# Mutating a nanobody against a bacterial carboxypeptidase regulatory-like domain-containing protein

The target was a bacterial carboxypeptidase regulatory-like domain-containing protein.

Target sequence: MPAARNALLAAACLLPAFASAGEIYGRVTFAGASVGEGVEVVAACGARAYPPVKTDKTGGYHLVVDETGKCQLTISYQGETASMGIASYEDAAQADVVLEKKDGKLVARRR

Starting nanobody, numbered sequentially along the chain: QVQLQESGGGLVQPGGSLRLSCIASGRTSSISVMGWFRQVPGKERTFVSGIFASNDAAYYVNSVKGRFTISRDRAKNTVYLQMNSLKPEDTAVYYCAAFVGGRSYAYWGQGTQVTVSS

Here is the predicted structure of the unmutated complex.
């Protein structure tokens, strides 16, 4: 068993980071203030299901989306949801989200 | 390891209703989101509805809002999809999906057929 091939395979293990699909990241605010830590955010695109993520202490979130195209981004805030459309690209895309109440309903828009 | 079993599909006339069920078993305590997808033959599976395990907050694709309602019975580890005002374009195999925290992939059921036809 050639040891040199194993060394080359170890170097190839670094390629997944460069081949990763699009990222969607940003900050979530409500009424001009960060939503803080623990707010759940999920993407739904085409055929693939993606795990939800939680915002950090700054209200920041980061999603990995393994496809390009149209997605629905959903934020769960204080027992309500708001959704908005977003495009996933091959490169990272910043999407800052503004949550607000409109006619008593939680809505989301991209800043 | 999570297993999902759908039920409740069938044949119904346009305007009718069906209620789908998805029972989760196995290591279900770490489920973060459950939801429904549907697939028309020859097309890719598409998202229908989801529910956050943490707070039961629900979300939907626009084409089913106001007609479909997702809900959950935590004691039975079961997610429901109440489908009202069904249309022929809702005809598909409906799949239950679940995400468990710490995993990059969903668990899927085998699907249940919904047919809306006069």
């Amino acid at each position: 068993m050639p040891a040199a091939r194993n060394a080359l395979l170890a170097a190839a293990c670094l390629l997944p980071a460069f081949a990763s699909a699009g990222e969607i990241y940003g900050r979530v605010t409500f009424a001009g203030a960060s939503v803080g830590e623990g707010v759940e955010v999920v993407a739904a695109c085409g055929a693939r299901a993606y795990p939800p993520v939680k915002t950090d202490k700054t209200g920041g979130y980061h999603l990995v989306v393994d496809e390009t195209g149209k997605c629905q981004l959903t934020i769960s805030y204080q027992g309500e949801t708001a959704s908005m459309g977003i495009a996933s690209y091959e490169d990272a895309a910043q999407a800052d989200v503004v949550l607000e109440k409109k006619d008593g309903k939680l809505v989301a828009r991209r800043r | 390891q999570v297993q999902l079993q759908e039920s409740g599909g069938g044949l119904v006339q346009p305007g009718g209703s069906l209620r789908l069920s998805c029972i989760a078993s196995g290591r279900t305590s770490s489920i973060s989101v459950m939801g429904w997808f549907r697939q028309v033959p020859g097309k890719e599976r598409t998202f229908v509805s989801g529910i956050f395990a943490s707070n039961d907050a629900a979300y939907y694709v626009n084409s089913v809002k106001g007609r479909f309602t997702i809900s959950r019975d935590r004691a039975k580890n079961t997610v429901y999809l109440q489908m009202n005002s069904l249309k022929p374009e809702d005809t598909a195999v409906y799949y239950c999906a679940a995400f468990v925290g710490g995993r990059s992939y969903a668990y899927w059921g085998q699907g249940t057929q919904v047919t809306v036809s006069s």

All structures and effects on binding described here came from computational predictions of the complex, and none was measured.

## Mutant 1

Mutating phenylalanine 99 to serine and arginine 103 to histidine, both in the binder's CDR3, sent computed binding sharply down from the starting design, the first baseline. Phe99 had rested against the target loop residues Ala49, Tyr50 and Pro51, while Arg103 only grazed Pro51. The mutant could not be placed reliably on the target. Losing a large nonpolar side chain was a plausible cause, though the two mutations were not separated.

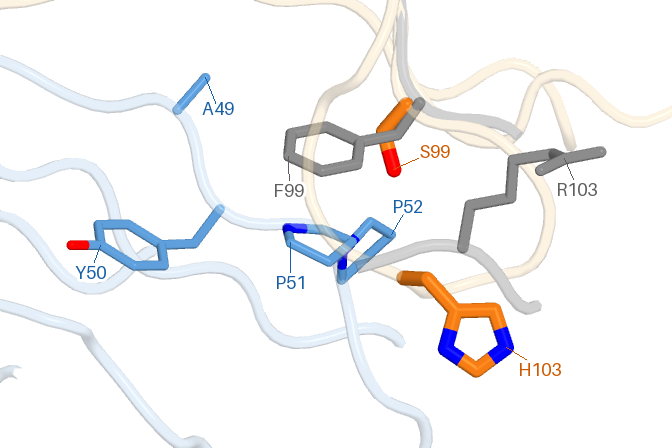
Phenylalanine 99 to serine and arginine 103 to histidine, with old side chains in gray, new ones in orange and target Ala49, Tyr50, Pro51 and Pro52 in blue. Only one of the repeated predictions is pictured each time, with dashes for its possible hydrogen bonds; the discussion ignores those that don't recur across predictions.

## Mutant 2

Tyrosine 59 to tryptophan, in CDR2, had a strongly negative predicted effect. Tyr59 had lain across Val42 and Thr74 on the target's strands, and with tryptophan no dependable binding arrangement emerged. The larger double ring may have fitted that surface poorly.

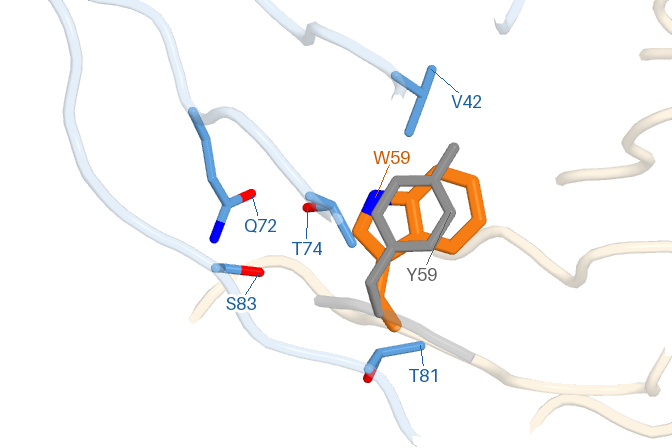
Tyrosine 59 to tryptophan, beside target Val42, Gln72, Thr74, Thr81 and Ser83.

## Mutant 3

With valine 33 to leucine, in CDR1, computed binding went up substantially. Both side chains packed against Pro52 in the target loop, so the gain involved no new partner. Leucine reaches one carbon farther than valine and may have fitted the nonpolar proline ring more closely. This mutant became the baseline.

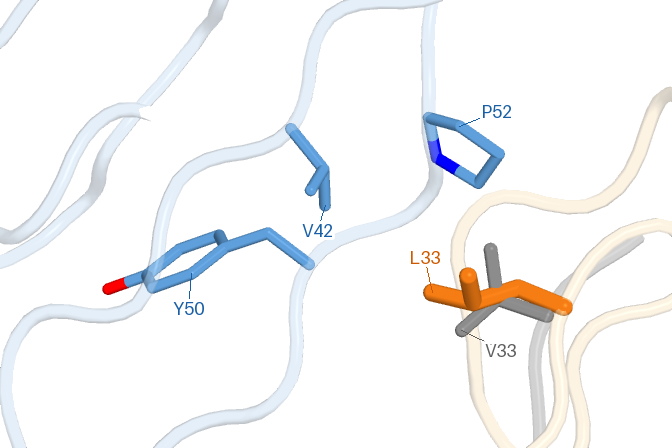
Valine 33 to leucine, with target Val42, Tyr50 and Pro52.

## Mutant 4

Phenylalanine 99 to leucine brought computed binding far below the new baseline. Leu99 kept the contacts with target Ala49, Tyr50 and Pro51, but other parts of the interface changed. Binder Phe52 gained target Pro52 and lost Thr74 and Thr81, while binder Glu44 came away from target Ala47. This suggested that, in this background, the smaller side chain let the nanobody shift at the expense of its packing on the strands. Phe99 stayed in the baseline.

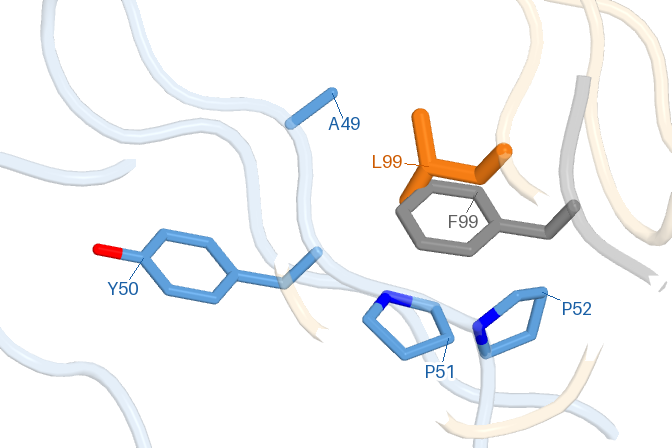
Phenylalanine 99 to leucine, against target Ala49, Tyr50, Pro51 and Pro52.

## Mutant 5

The predicted effect of phenylalanine 99 to serine with arginine 103 to alanine was large and negative. Phe99 had covered target Ala49 to Pro51, with Arg103 at the fringe, and the mutant gave no trustworthy complex. Serine had now fared badly with two different partners at 103, which implicated the small polar side chain at 99 without isolating it.

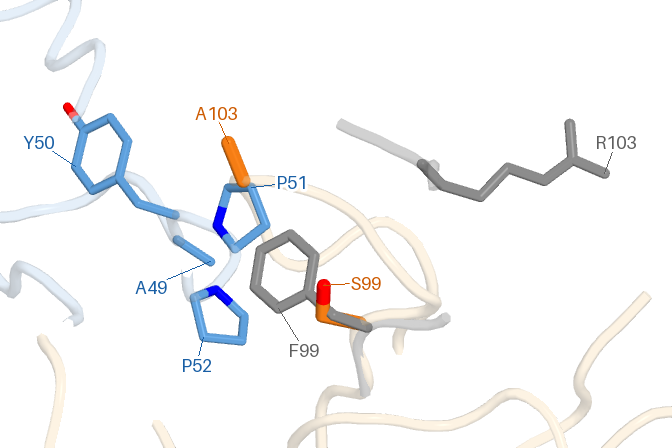
Phenylalanine 99 to serine and arginine 103 to alanine, overlaid on the baseline pose near target Ala49 to Pro52.

## Mutant 6

Changing tyrosine 59 to asparagine drove computed binding steeply down. In this baseline, Tyr59 touched target Thr81 as well as Val42 and Thr74. The mutant's position on the target was uncertain, and a short polar amide probably could not span the surface that the ring had covered.

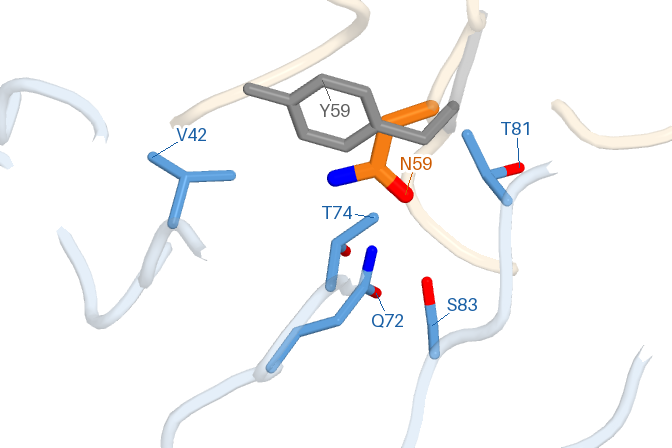
Tyrosine 59 to asparagine, superimposed on the baseline pose with target Val42, Thr74 and Thr81.

## Mutant 7

Phenylalanine 99 to tyrosine added only a hydroxyl group, yet its predicted effect was strongly negative. Tyr99 retained target Ala49 but lost Tyr50 and Pro51, and the binder's framework Trp108 also lost Ala49. A hydroxyl needs both room and a hydrogen-bond partner, and it may have displaced the ring from this largely nonpolar patch.

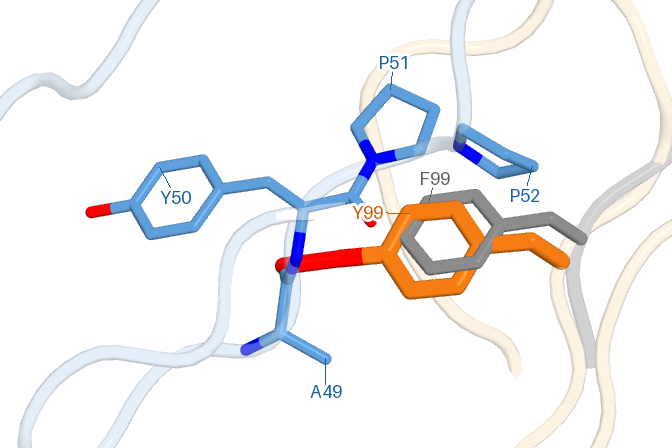
Phenylalanine 99 to tyrosine, next to target Ala49, Tyr50, Pro51 and Pro52.

## Mutant 8

After tyrosine 59 to histidine, computed binding went down by a wide margin. The packing on target Val42, Thr74 and Thr81 gave way to a model too uncertain to interpret. Histidine is smaller and more polar than tyrosine. Together with the tryptophan result, this suggested that the site depended on the ring's particular size and chemistry.

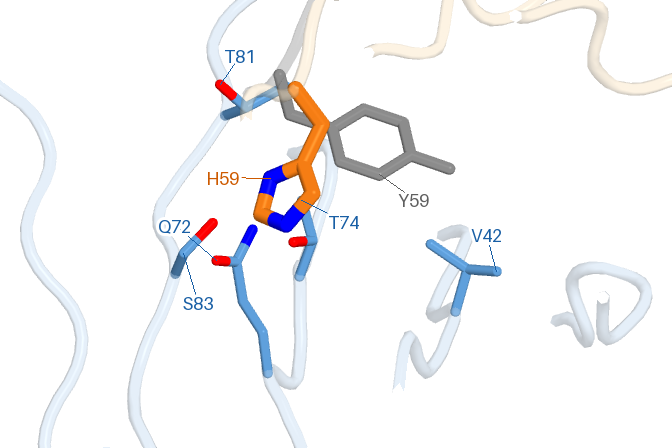
Tyrosine 59 to histidine, laid over the baseline pose beside target Val42, Thr74 and Thr81.

## Mutant 9

Alanine 58 to arginine, in CDR2, produced a large negative predicted effect. Ala58 had made a backbone hydrogen bond to target Thr81, and the mutant had no well-defined placement. Arginine offers the same backbone groups, so that contact alone did not explain the loss. The long, charged side chain may have disturbed the local shape of CDR2.

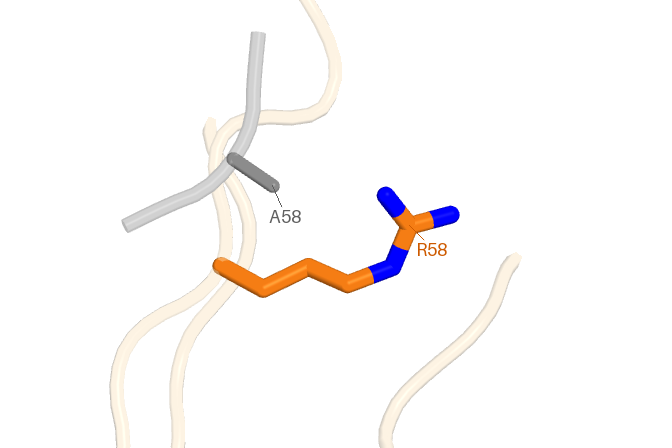
Alanine 58 to arginine, with no target residue near enough to be drawn.

## Mutant 10

Serine 54 to histidine, also in CDR2, moved computed binding down. His54 still formed a hydrogen bond to target Glu40, as serine had, but nearby binder Phe52 lost its contact with target Thr74. Accommodating the bulkier ring may have preserved the polar contact at the cost of neighbouring packing. Ser54 was retained.

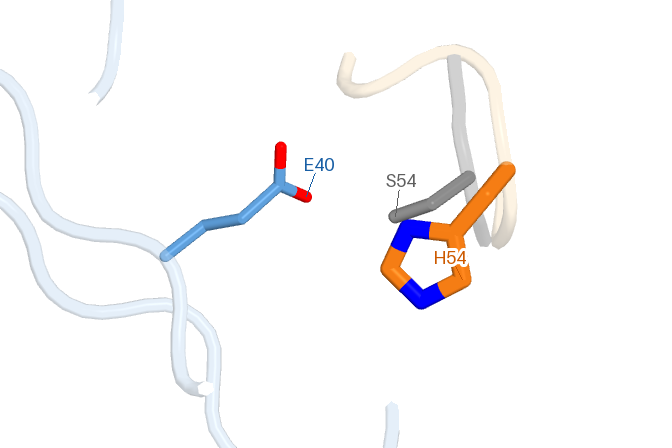
Serine 54 to histidine, with target Glu40.

## Mutant 11

Leucine 33 to isoleucine was combined with phenylalanine 99 to aspartate, and the predicted effect was heavily negative. Leu33 and Phe99 had together covered the target loop from Ala49 to Pro52, whereas the mutant could not be positioned with confidence. Burying a carboxylate against that nonpolar stretch was probably costly, although isoleucine's different branching could also have contributed.

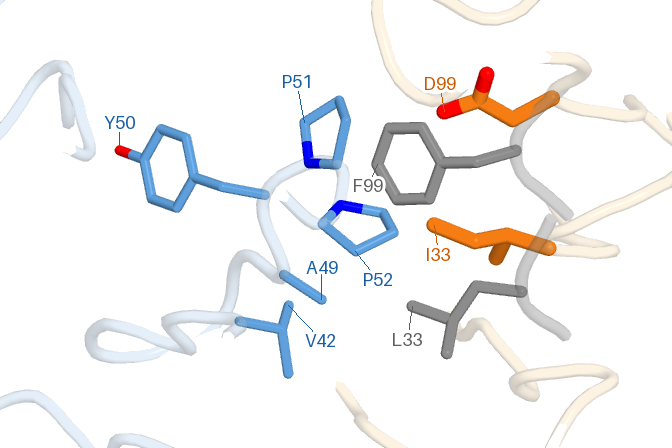
Leucine 33 to isoleucine and phenylalanine 99 to aspartate, with target Val42 and Ala49 to Pro52.

## Mutant 12

Tyrosine 105 to glutamate, in CDR3, had a positive predicted effect. Tyr105 had made no consistent contact with the target, while Glu105 formed a salt bridge with Arg48 in the target loop. Pairing these opposite charges likely explained the gain. Glu105 joined Leu33 in the baseline.

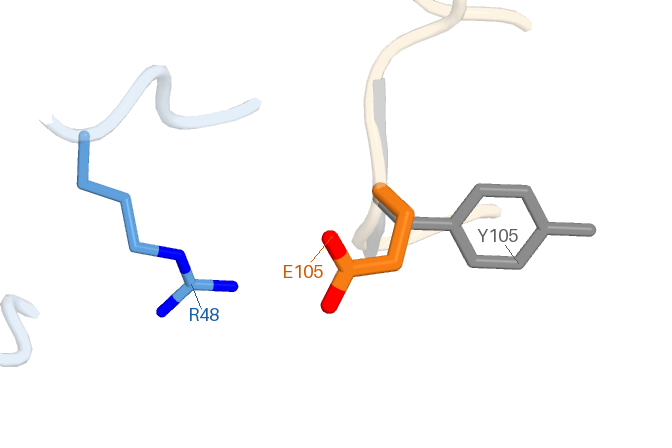
Tyrosine 105 to glutamate, with target Arg48.

## Mutant 13

With alanine 57 to arginine, in CDR2, computed binding went far down. Ala57 had only brushed target Ser76, Gly79, Glu80 and Thr81, and the mutant yielded no reliable complex. Those light contacts may have marked a narrow gap, with room for a methyl group but too little for arginine.

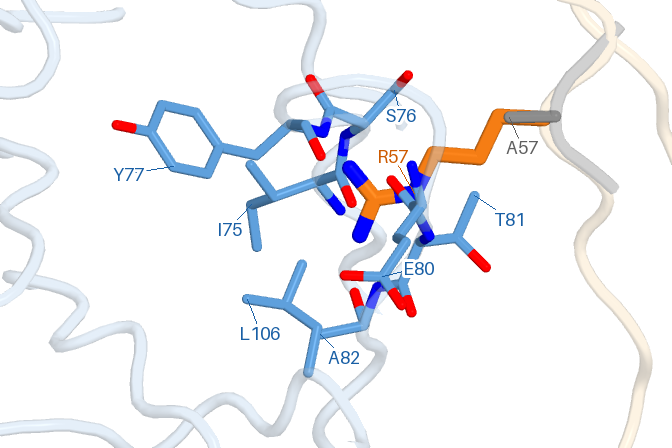
Alanine 57 to arginine, overlaid on the baseline pose among target residues including Ser76, Tyr77, Glu80 and Thr81.

## Mutant 14

Phenylalanine 99 to leucine together with arginine 103 to glutamate took computed binding up. Leu99 preserved the packing on target Ala49, Tyr50 and Pro51, and Glu103, like arginine, only skimmed Pro51. Elsewhere, binder Ser32 gained a contact with target Pro52, binder Phe37 met target Arg48, and binder Arg45 formed a hydrogen bond to the backbone of target Ala47. Binder Glu44 lost its contact with Ala47.

Leucine alone had been strongly unfavourable in mutant 4, so its effect appeared to depend on its surroundings, which now included both Glu103 and Glu105. A more negative CDR3 may have settled better against the loop bearing Arg48, but Glu103 was never tested alone and could not be given the credit. Both mutations entered the baseline.

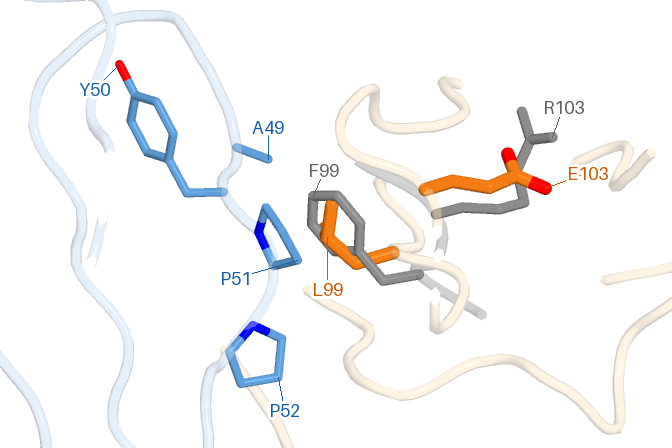
Phenylalanine 99 to leucine and arginine 103 to glutamate, beside target Ala49 to Pro52.

## Mutant 15

The predicted effect of glutamate 105 to phenylalanine was strongly negative. The salt bridge to target Arg48 disappeared, Phe105 found no lasting partner, and binder Phe52 lost target Thr81. Neither aromatic residue at 105 had engaged the target steadily, supporting the inference that charge mattered there. Glu105 was kept.

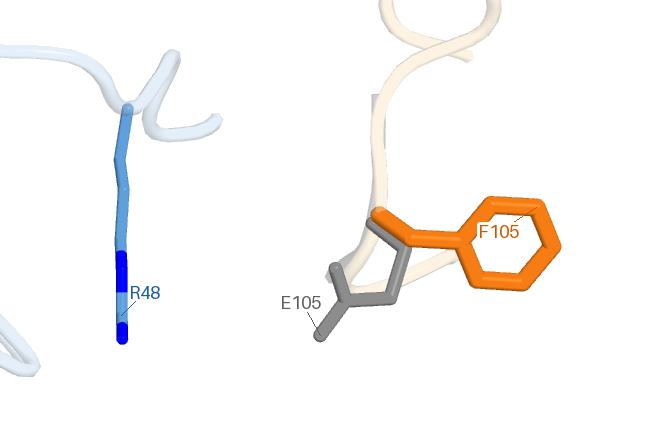
Glutamate 105 to phenylalanine, with target Arg48.

## Mutant 16

Tyrosine 59 to serine pushed computed binding sharply down. The ring that had lain on target Val42, Thr74 and Thr81 was gone, and no convincing bound arrangement was found. A hydroxyl on so short a side chain apparently could not stand in for tyrosine, and the baseline was unchanged.

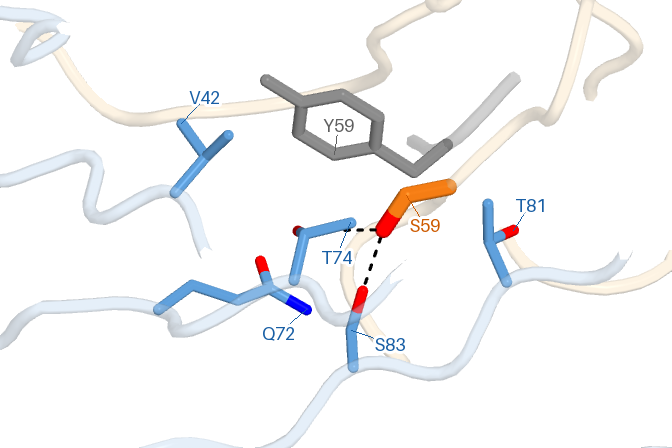
Tyrosine 59 to serine, superimposed on the baseline pose near target Val42, Thr74 and Thr81.

## Final design

Mutant 14 was the best design overall, with computed binding far above that of the starting nanobody. It carried valine 33 to leucine, phenylalanine 99 to leucine, arginine 103 to glutamate and tyrosine 105 to glutamate, and its interface was predicted with confidence.

Final sequence: QVQLQESGGGLVQPGGSLRLSCIASGRTSSISLMGWFRQVPGKERTFVSGIFASNDAAYYVNSVKGRFTISRDRAKNTVYLQMNSLKPEDTAVYYCAALVGGESEAYWGQGTQVTVSS

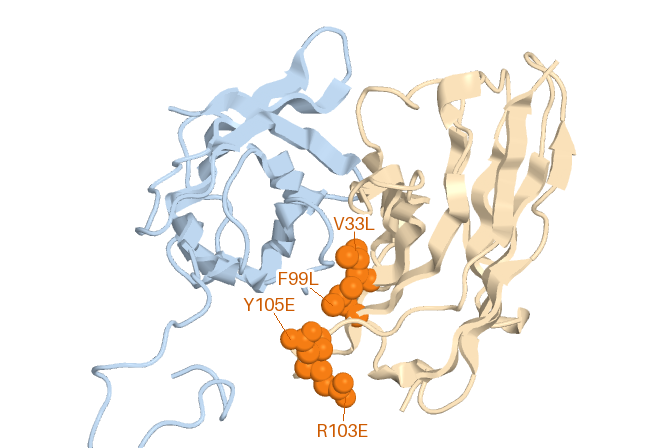
The whole final complex, with the target in pale blue, the binder in pale orange and the side chains that differ from the start as orange spheres.

## What the predictions favoured

Along the target loop from Ala47 to Pro52, the predictions favoured nonpolar packing supported by a complementary charge. This meant leucine at binder position 33 against Pro52, a hydrophobic residue at 99 against Ala49 to Pro51, and glutamate at 105 opposite Arg48. Leucine served at 99 only in the design that also had Glu103 and Glu105. The binder's framework residues Phe37, Arg45 and Trp108 also met this loop, but were not varied.

On the target's strands, the predictions favoured the original CDR2. Binder Tyr59 outperformed tryptophan, histidine, asparagine and serine, and the small Ser54 was preferred to histidine as a partner for target Glu40. Packing by binder Phe52 and hydrogen bonds from binder Asn55, Ala58 and Tyr60 supported this side of the interface.

The changes to avoid, by these predictions, were polar or charged residues at 99, aromatic residues at 105, the tested replacements for Tyr59, and bulky, charged arginine in place of alanine at 57 or 58.